Designing a minibinder for a polymerase nucleotidyl transferase domain

The starting design is a 75-residue minibinder that rests its second and third helices, and the loop between them, against a polymerase nucleotidyl transferase domain-containing protein from Candidatus Pacearchaeota archaeon.

Target: MANPRYLTREGEPTVELLQKLARAKEVYFGNLDGFCAKWFVEKDLLSNIHQVHLVGSHSSISDWHNDTSDIDFCLVNPNSLPQDLFRYKRDILNPILCPQDQEKRRWIDLYFVRELYQILPRGIDLTSYWNNI

Starting design: MSKEQRELKKEIERMLDEAEKMILERAAKKPGAEKAKEFTLEVLDFIREELEEGKILSYIRAQTEELVEVINKKL

A model of the two together, with the target as the first chain:
């Protein structure tokens, strides 16, 4: 059975999961302008998030998952270049969302793909929640 | 870590080693490749860091495949 901290028995996201999603969105967009200005990246390459999925160990509704692992979200952006995203993730996102001085269960880890078929195994689609928070 | 995950990790490590060899060999033969070489090595180092941190292997493989795409396009 899914970890009840993040998913209900029916597979719906809990308030706690949605709070982590909201923090991920806040950090992602809150630092985007500064990063793009510093590295001369066209903002539209990073700002057009078409889908967001819960992935990794917490995305299964049928299996118990250990509460010691991080939360993993996959952001789908067909316009992104891996080169621009790796610096954003390494220099901005990870230090804030995955700080080395905290346990992994507190981490929010973001993954990036250009197309949905690259999400393997398929996670839980949170796009409507992402768009409305 | 499962046996399947250990084998996938080894596969990714081999892909990264081969990508590094491609970057170095091609950049040595191509005038004006200094920025592309530096950039692709930066991406490679980042992917290795993610692998060491225990990030999700299927995504790391996808990132590695994208790095090879960039190498083939720019080098």
């Amino acid at each position: 059975m899914a970890n009840p901290r993040y998913l209900t028995r029916e597979g719906e996201p809990t308030v706690e999961l949605l709070q982590k999603l909201a923090r991920a969105k806040e950090v992602y967009f809150g630092n985007l302008d500064g990063f793009c200005a510093k590295w001369f990246v066209e903002k539209d390459l990073l700002s057009n998030i078409h889908q967001v999925h819960l992935v990794g160990s917490h995305s299964s509704i049928s299996d118990w998952h250990n509460d010691t692992s991080d939360i993993d979200f996959c952001l789908v952006n067909p316009n992104s270049l891996p080169q621009d995203l790796f610096r954003y993730k390494r220099d901005i996102l990870n230090p804030i969302l995955c700080p080395q001085d905290q346990e992994k269960r507190r981490w929010i880890d973001l993954y990036f793909v250009r197309e949905l078929y690259q999400i393997l195994p398929r996670g839980i689609d949170l796009t409507s929640y992402w768009n409305n928070i | 870590m499962s046996k399947e995950q250990r084998e996938l990790k080894k596969e990714i490590e081999r892909m990264l080693d081969e990508a590094e060899k491609m970057i170095l060999e091609r950049a040595a033969k191509k005038p004006g490749a200094e920025k592309a070489k530096e950039f692709t090595l930066e991406v490679l180092d980042f992917i290795r860091e993610e692998l060491e941190e225990g990030k999700i292997l299927s995504y790391i493989r996808a990132q590695t495949e994208e790095l090879v795409e960039v190498i083939n396009k720019k080098l």

Binder helix 2 lies along target Q83, F86, R87, K89 and R90. The loop meets a strand at target D109 and Y111, and helix 3 reaches target P82, V113 and R114. All structures and binding effects here are computed estimates, not measurements. Each variant edits the parent, the best binder so far, and its edits carry forward only where stated.

1. E42Q and K55I alter a helix 2 glutamate grazing target R90 and a loop lysine that lies against target Y111 and salt-bridges target D109. If both are made, the binder is predicted to bind far worse. It cannot be placed reliably; losing the lysine's charge pair is a plausible cause.

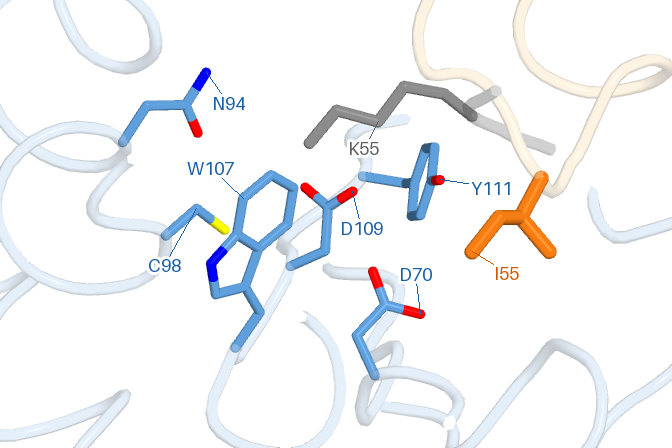
K55I overlaid on the parent's pose near target D109 and Y111, with the old side chain gray, the new one orange and target residues blue. In every panel, a dashed line is a polar contact in that particular model; the text counts only contacts that most of the models share.

2. E49N and E53K change helix 2, where E49 has no regular partner and E53 makes a backbone hydrogen bond to target K104. With these edits, the modelled association seems to deteriorate. The pose is uncertain, so contacts offer no explanation.

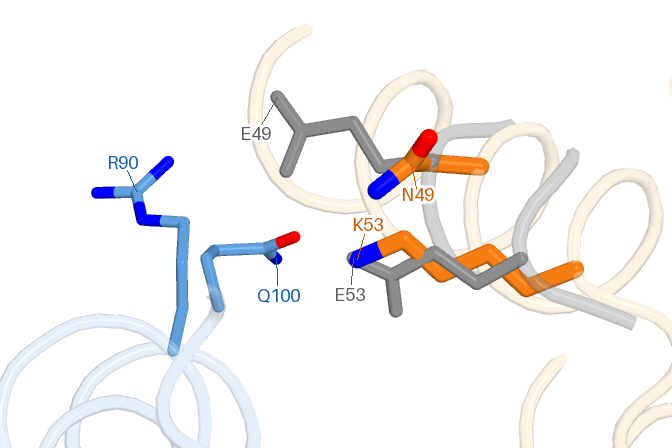
E53K and E49N, with target R90 and Q100.

3. E50Q neutralizes the helix 2 salt-bridge partner of target K89, and K55R replaces the lysine paired with target D109. Predicted binding worsens. No dependable pose emerges, but E50 may help offset the like charges of binder K55 and target K89.

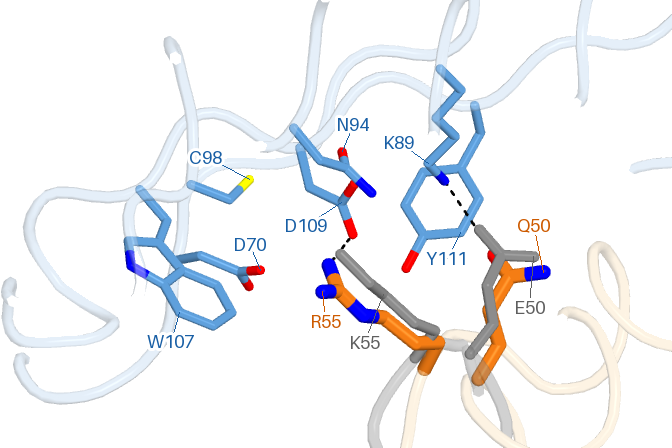
K55R and E50Q near target K89 and D109.

4. K55F puts a ring in place of the lysine facing target D109, while E69D shortens the helix 3 acid paired with target R114. If these are made, the binder is expected to bind far worse. Its placement is unresolved, and both salt bridges may suffer.

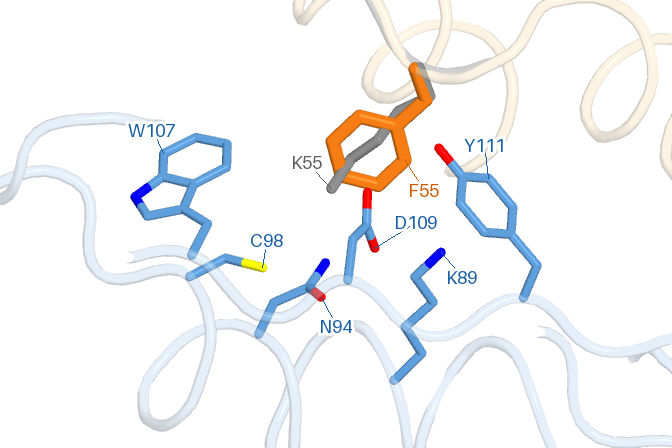
K55F overlaid on the parent's pose near target W107, D109 and Y111.

5. E38A and V43I alter helix 2, where E38 has no lasting contact and V43 touches target F86. With this pair, the computed association seems to improve, and the variant becomes the parent. A38 stays free and I43 still meets target F86, perhaps covering it better. Binder Y59 trades target V55 and C74 for target F112, and binder A62 reaches target Q118. Neither edit is tested alone.

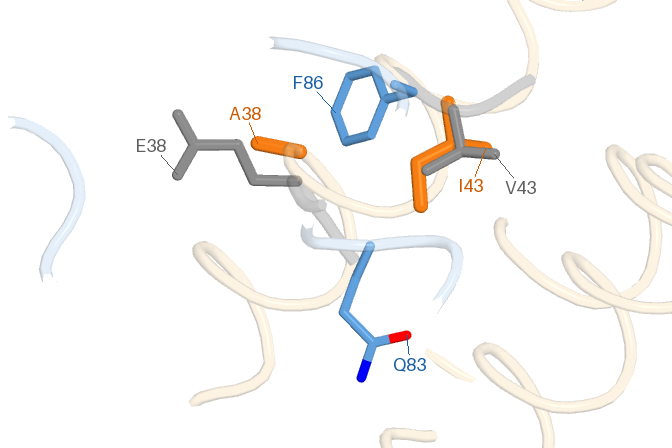
V43I and E38A, with target Q83 and F86.

6. K55E reverses the charge facing target D109, and E69D shortens the partner of target R114. Predicted binding worsens sharply. There is no trustworthy pose, though repulsion between the new glutamate and target D109 is a reasonable suspicion.

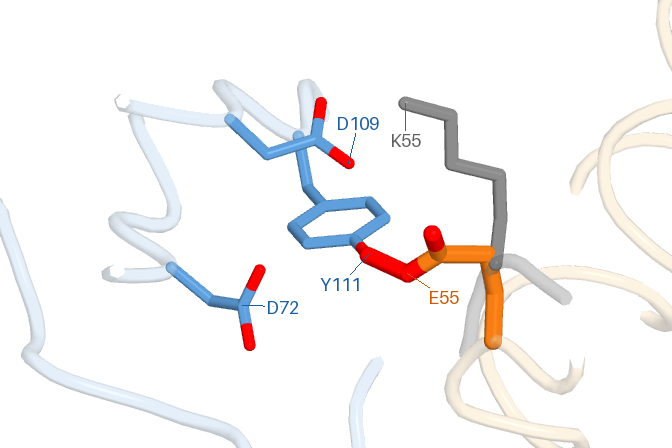
K55E near target D72, D109 and Y111.

7. F46I, K55Y and A62R replace a helix 2 ring resting on target F86, K89 and R90, the lysine at target D109, and a helix 3 alanine beside target Q118. If all are made, the binder is predicted to bind far worse. Without a reliable pose the causes blur, but losing both ring and salt bridge is probably costly.

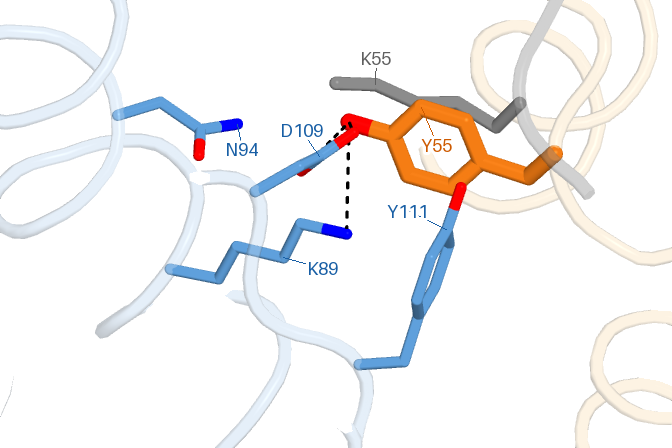
K55Y near target K89, D109 and Y111.

8. F39Y, K55R and I56T span helix 2 and the loop. F39 touches target Q83, F86 and R87, K55 pairs with target D109, and I56 contacts target D72, Y111 and I119. With these edits, the modelled association seems to deteriorate greatly. In a shifted pose, Y39 hydrogen-bonds to the backbone of target Q83 and D84, R55 keeps the salt bridge but leaves target Y111, and T56 retains only target Y111. Charge alone apparently cannot secure the fit.

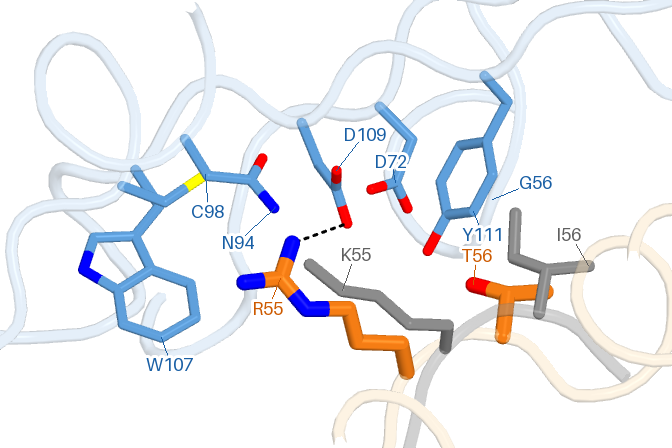
K55R and I56T near target D72, W107, D109 and Y111.

9. Q63K and E66D edit helix 3. Q63 has no consistent partner, while E66 touches target P82, salt-bridges target R114 and hydrogen-bonds to target Q118. Predicted binding worsens. K63 bonds to the backbone of target F112, but D66, though still salt-bridged, loses target Q118, and binder E42 loses its bridge to target R87. These losses may outweigh the gain.

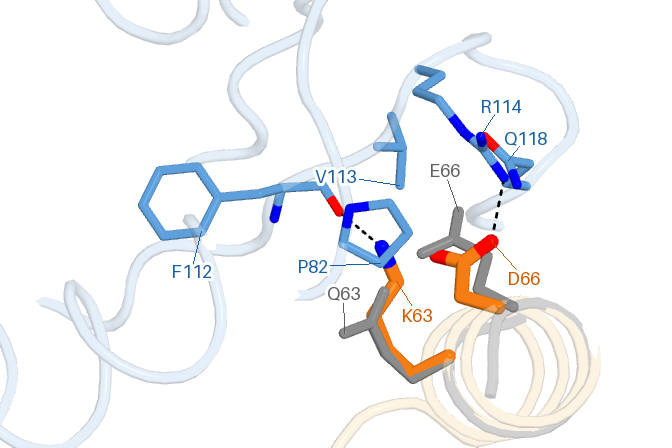
E66D and Q63K near target F112, R114 and Q118.

10. E50T, S58P and A62L replace the partners of target K89, I119 and Q118, respectively. If all are made, the binder is expected to bind far worse. The pose is unsettled. Threonine cannot form the salt bridge, and proline lacks the hydroxyl that can bond to the target backbone; either could matter.

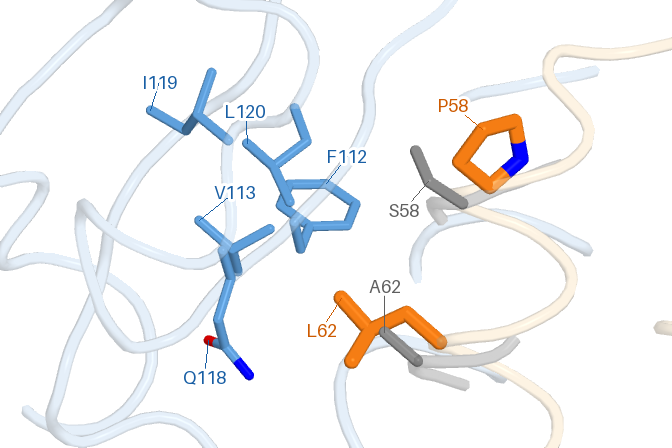
S58P and A62L near target Q118 and I119.

11. F39M and F46L remove two rings touching target F86, and E66I removes an acid paired with target R114. With these edits, the computed association seems to deteriorate severely. No reliable placement is found, possibly because aromatic packing and a salt bridge go together.

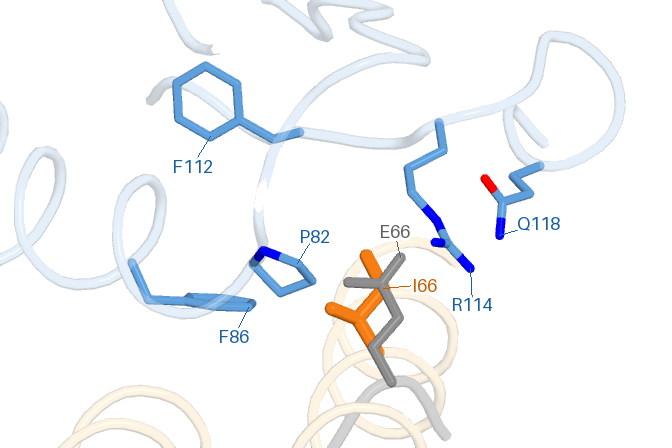
E66I near target P82, R114 and Q118.

12. I43F enlarges a side chain against target F86, and E53D shortens one that brushes target K104. Predicted binding improves greatly, and this variant becomes the parent. F43 spans target P82 and F86, while D53 has no persistent contact. The ring probably fills this nonpolar patch better, although the two edits are not separated.

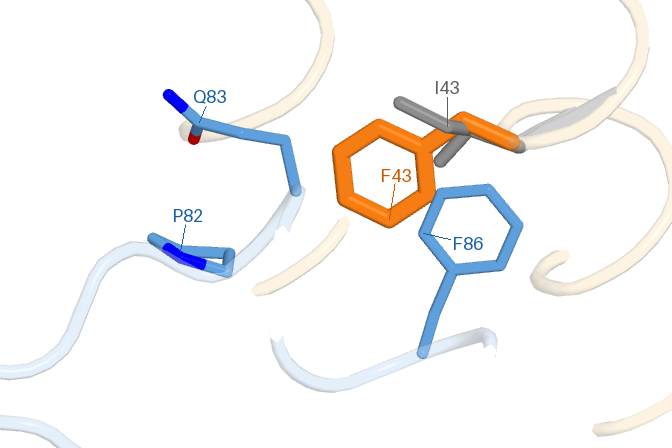
I43F beside target P82, Q83 and F86.

13. F43Q replaces the ring on target P82 and F86, and K74M changes a helix 3 residue with no regular partner. If both are made, the binder is predicted to bind worse. M74 stays free and binder E66 gains a hydrogen bond to target Q118, but Q43 keeps only target F86, suggesting that a polar amide covers the patch poorly.

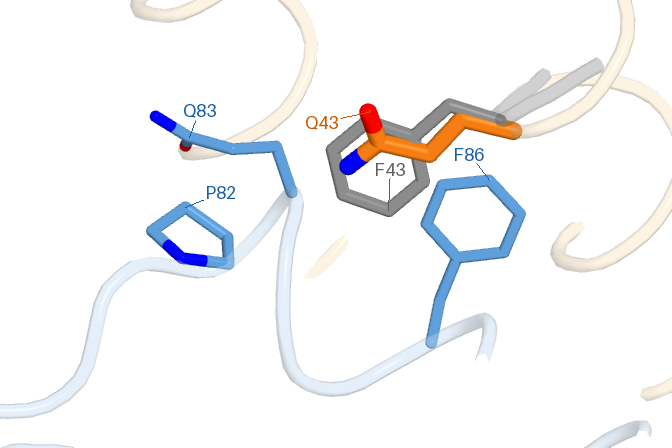
F43Q beside target P82, Q83 and F86.

14. F43Q and K74M recur with I60V in helix 3; of the old residues, only F43 consistently touches the target. With all three, the modelled association seems to deteriorate greatly. The contact changes match the previous variant's, so they do not explain the extra loss. I60 may support the binder's own fold.

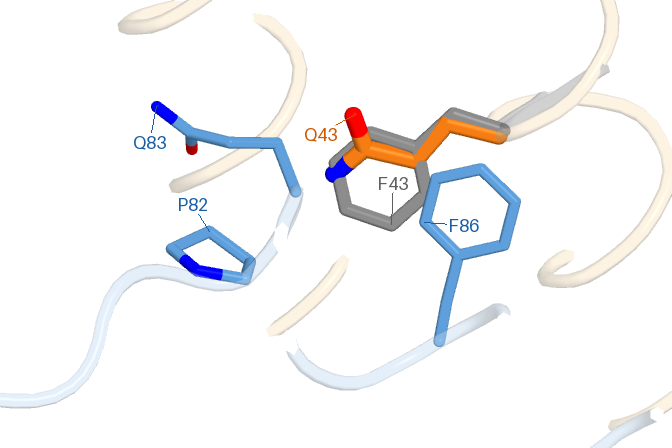
F43Q in this variant, with target P82, Q83 and F86.

15. E42Y replaces an acid that touches target F86 and salt-bridges target R87 and R90, while A62L enlarges the alanine beside target Q118. Predicted binding holds about level, and the parent stays. Y42 rests on target F86 and R90 and hydrogen-bonds to target D91; L62 makes only glancing contacts. Binder D45 and E49 now pair with target R90, perhaps offsetting the bridges lost at binder positions 42 and 66.

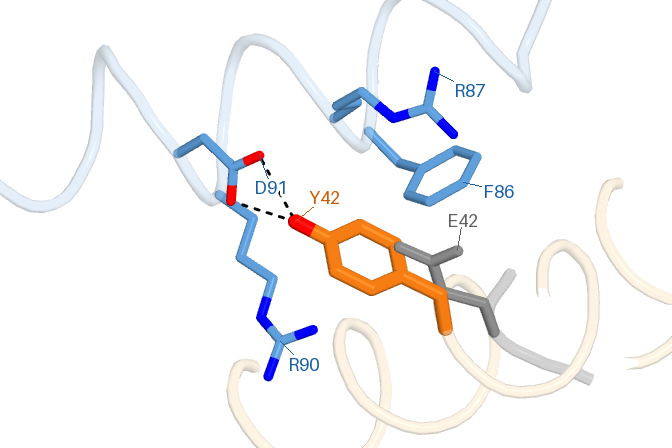
E42Y among target F86, R87, R90 and D91.

16. F39V and Y59V remove rings that touch target Q83, F86 and R87, and target Y111, V113 and I119, respectively. If both are made, the binder is expected to bind far worse. The pose moves, with V39 keeping only target Q83 and V59 only target Y111. Valine is probably too small to cover one or both surfaces.

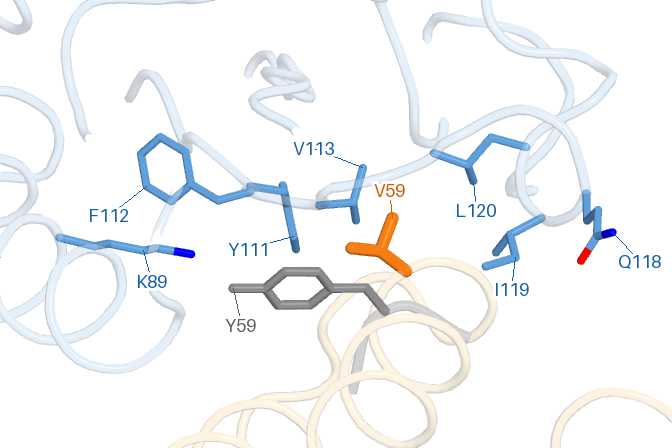
Y59V near target Y111, V113 and I119.

17. F39N, A62L and E66Q replace the ring on target Q83, F86 and R87, the alanine at target Q118, and the acid meeting target P82 and R114. With these edits, the computed association seems to improve, and all are kept. N39 hydrogen-bonds to target R87, L62 lies against target V113 and Q118, and Q66 retains target P82 without the salt bridge. The new contacts may outweigh the losses, but no single edit can be credited.

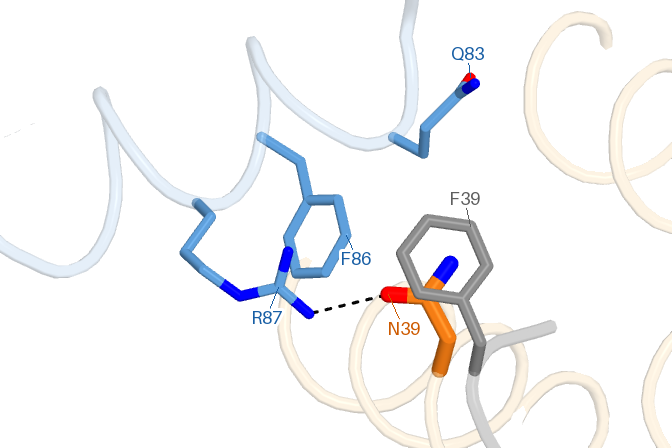
F39N beside target Q83, F86 and R87.

The best design is variant 17, carrying E38A, F39N, V43F, E53D, A62L and E66Q relative to the start. Its interface is modelled confidently, and it is predicted to bind far better than the starting design.

Final design: MSKEQRELKKEIERMLDEAEKMILERAAKKPGAEKAKANTLEFLDFIREELEDGKILSYIRLQTEQLVEVINKKL

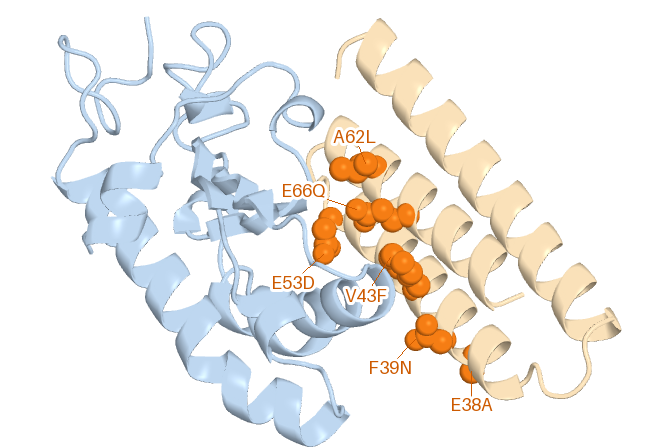
The final complex, with the target pale blue, the binder pale orange and side chains that differ from the start as orange spheres.

The predictions favor aromatic cover around target F86, supplied by binder F46 and by F43, which also reaches target P82. Alongside, binder acids E42 and E50 complement target R87, R90 and K89. In the loop, the favored design keeps lysine at 55 for target D109 and isoleucine at 56 for target Y111. On helix 3, Y59 and L62 cover target V113, and E69 pairs with target R114. Binder positions 39 and 66 can take neutral amides, at least together with L62.

The predictions argue against replacing binder K55, even with arginine, putting glutamine at 43 or proline at 58, neutralizing E50, and shrinking F46, I56, Y59, I60 or E69. Because the edits come in groups, these warnings are firmer for the combinations than for any one residue.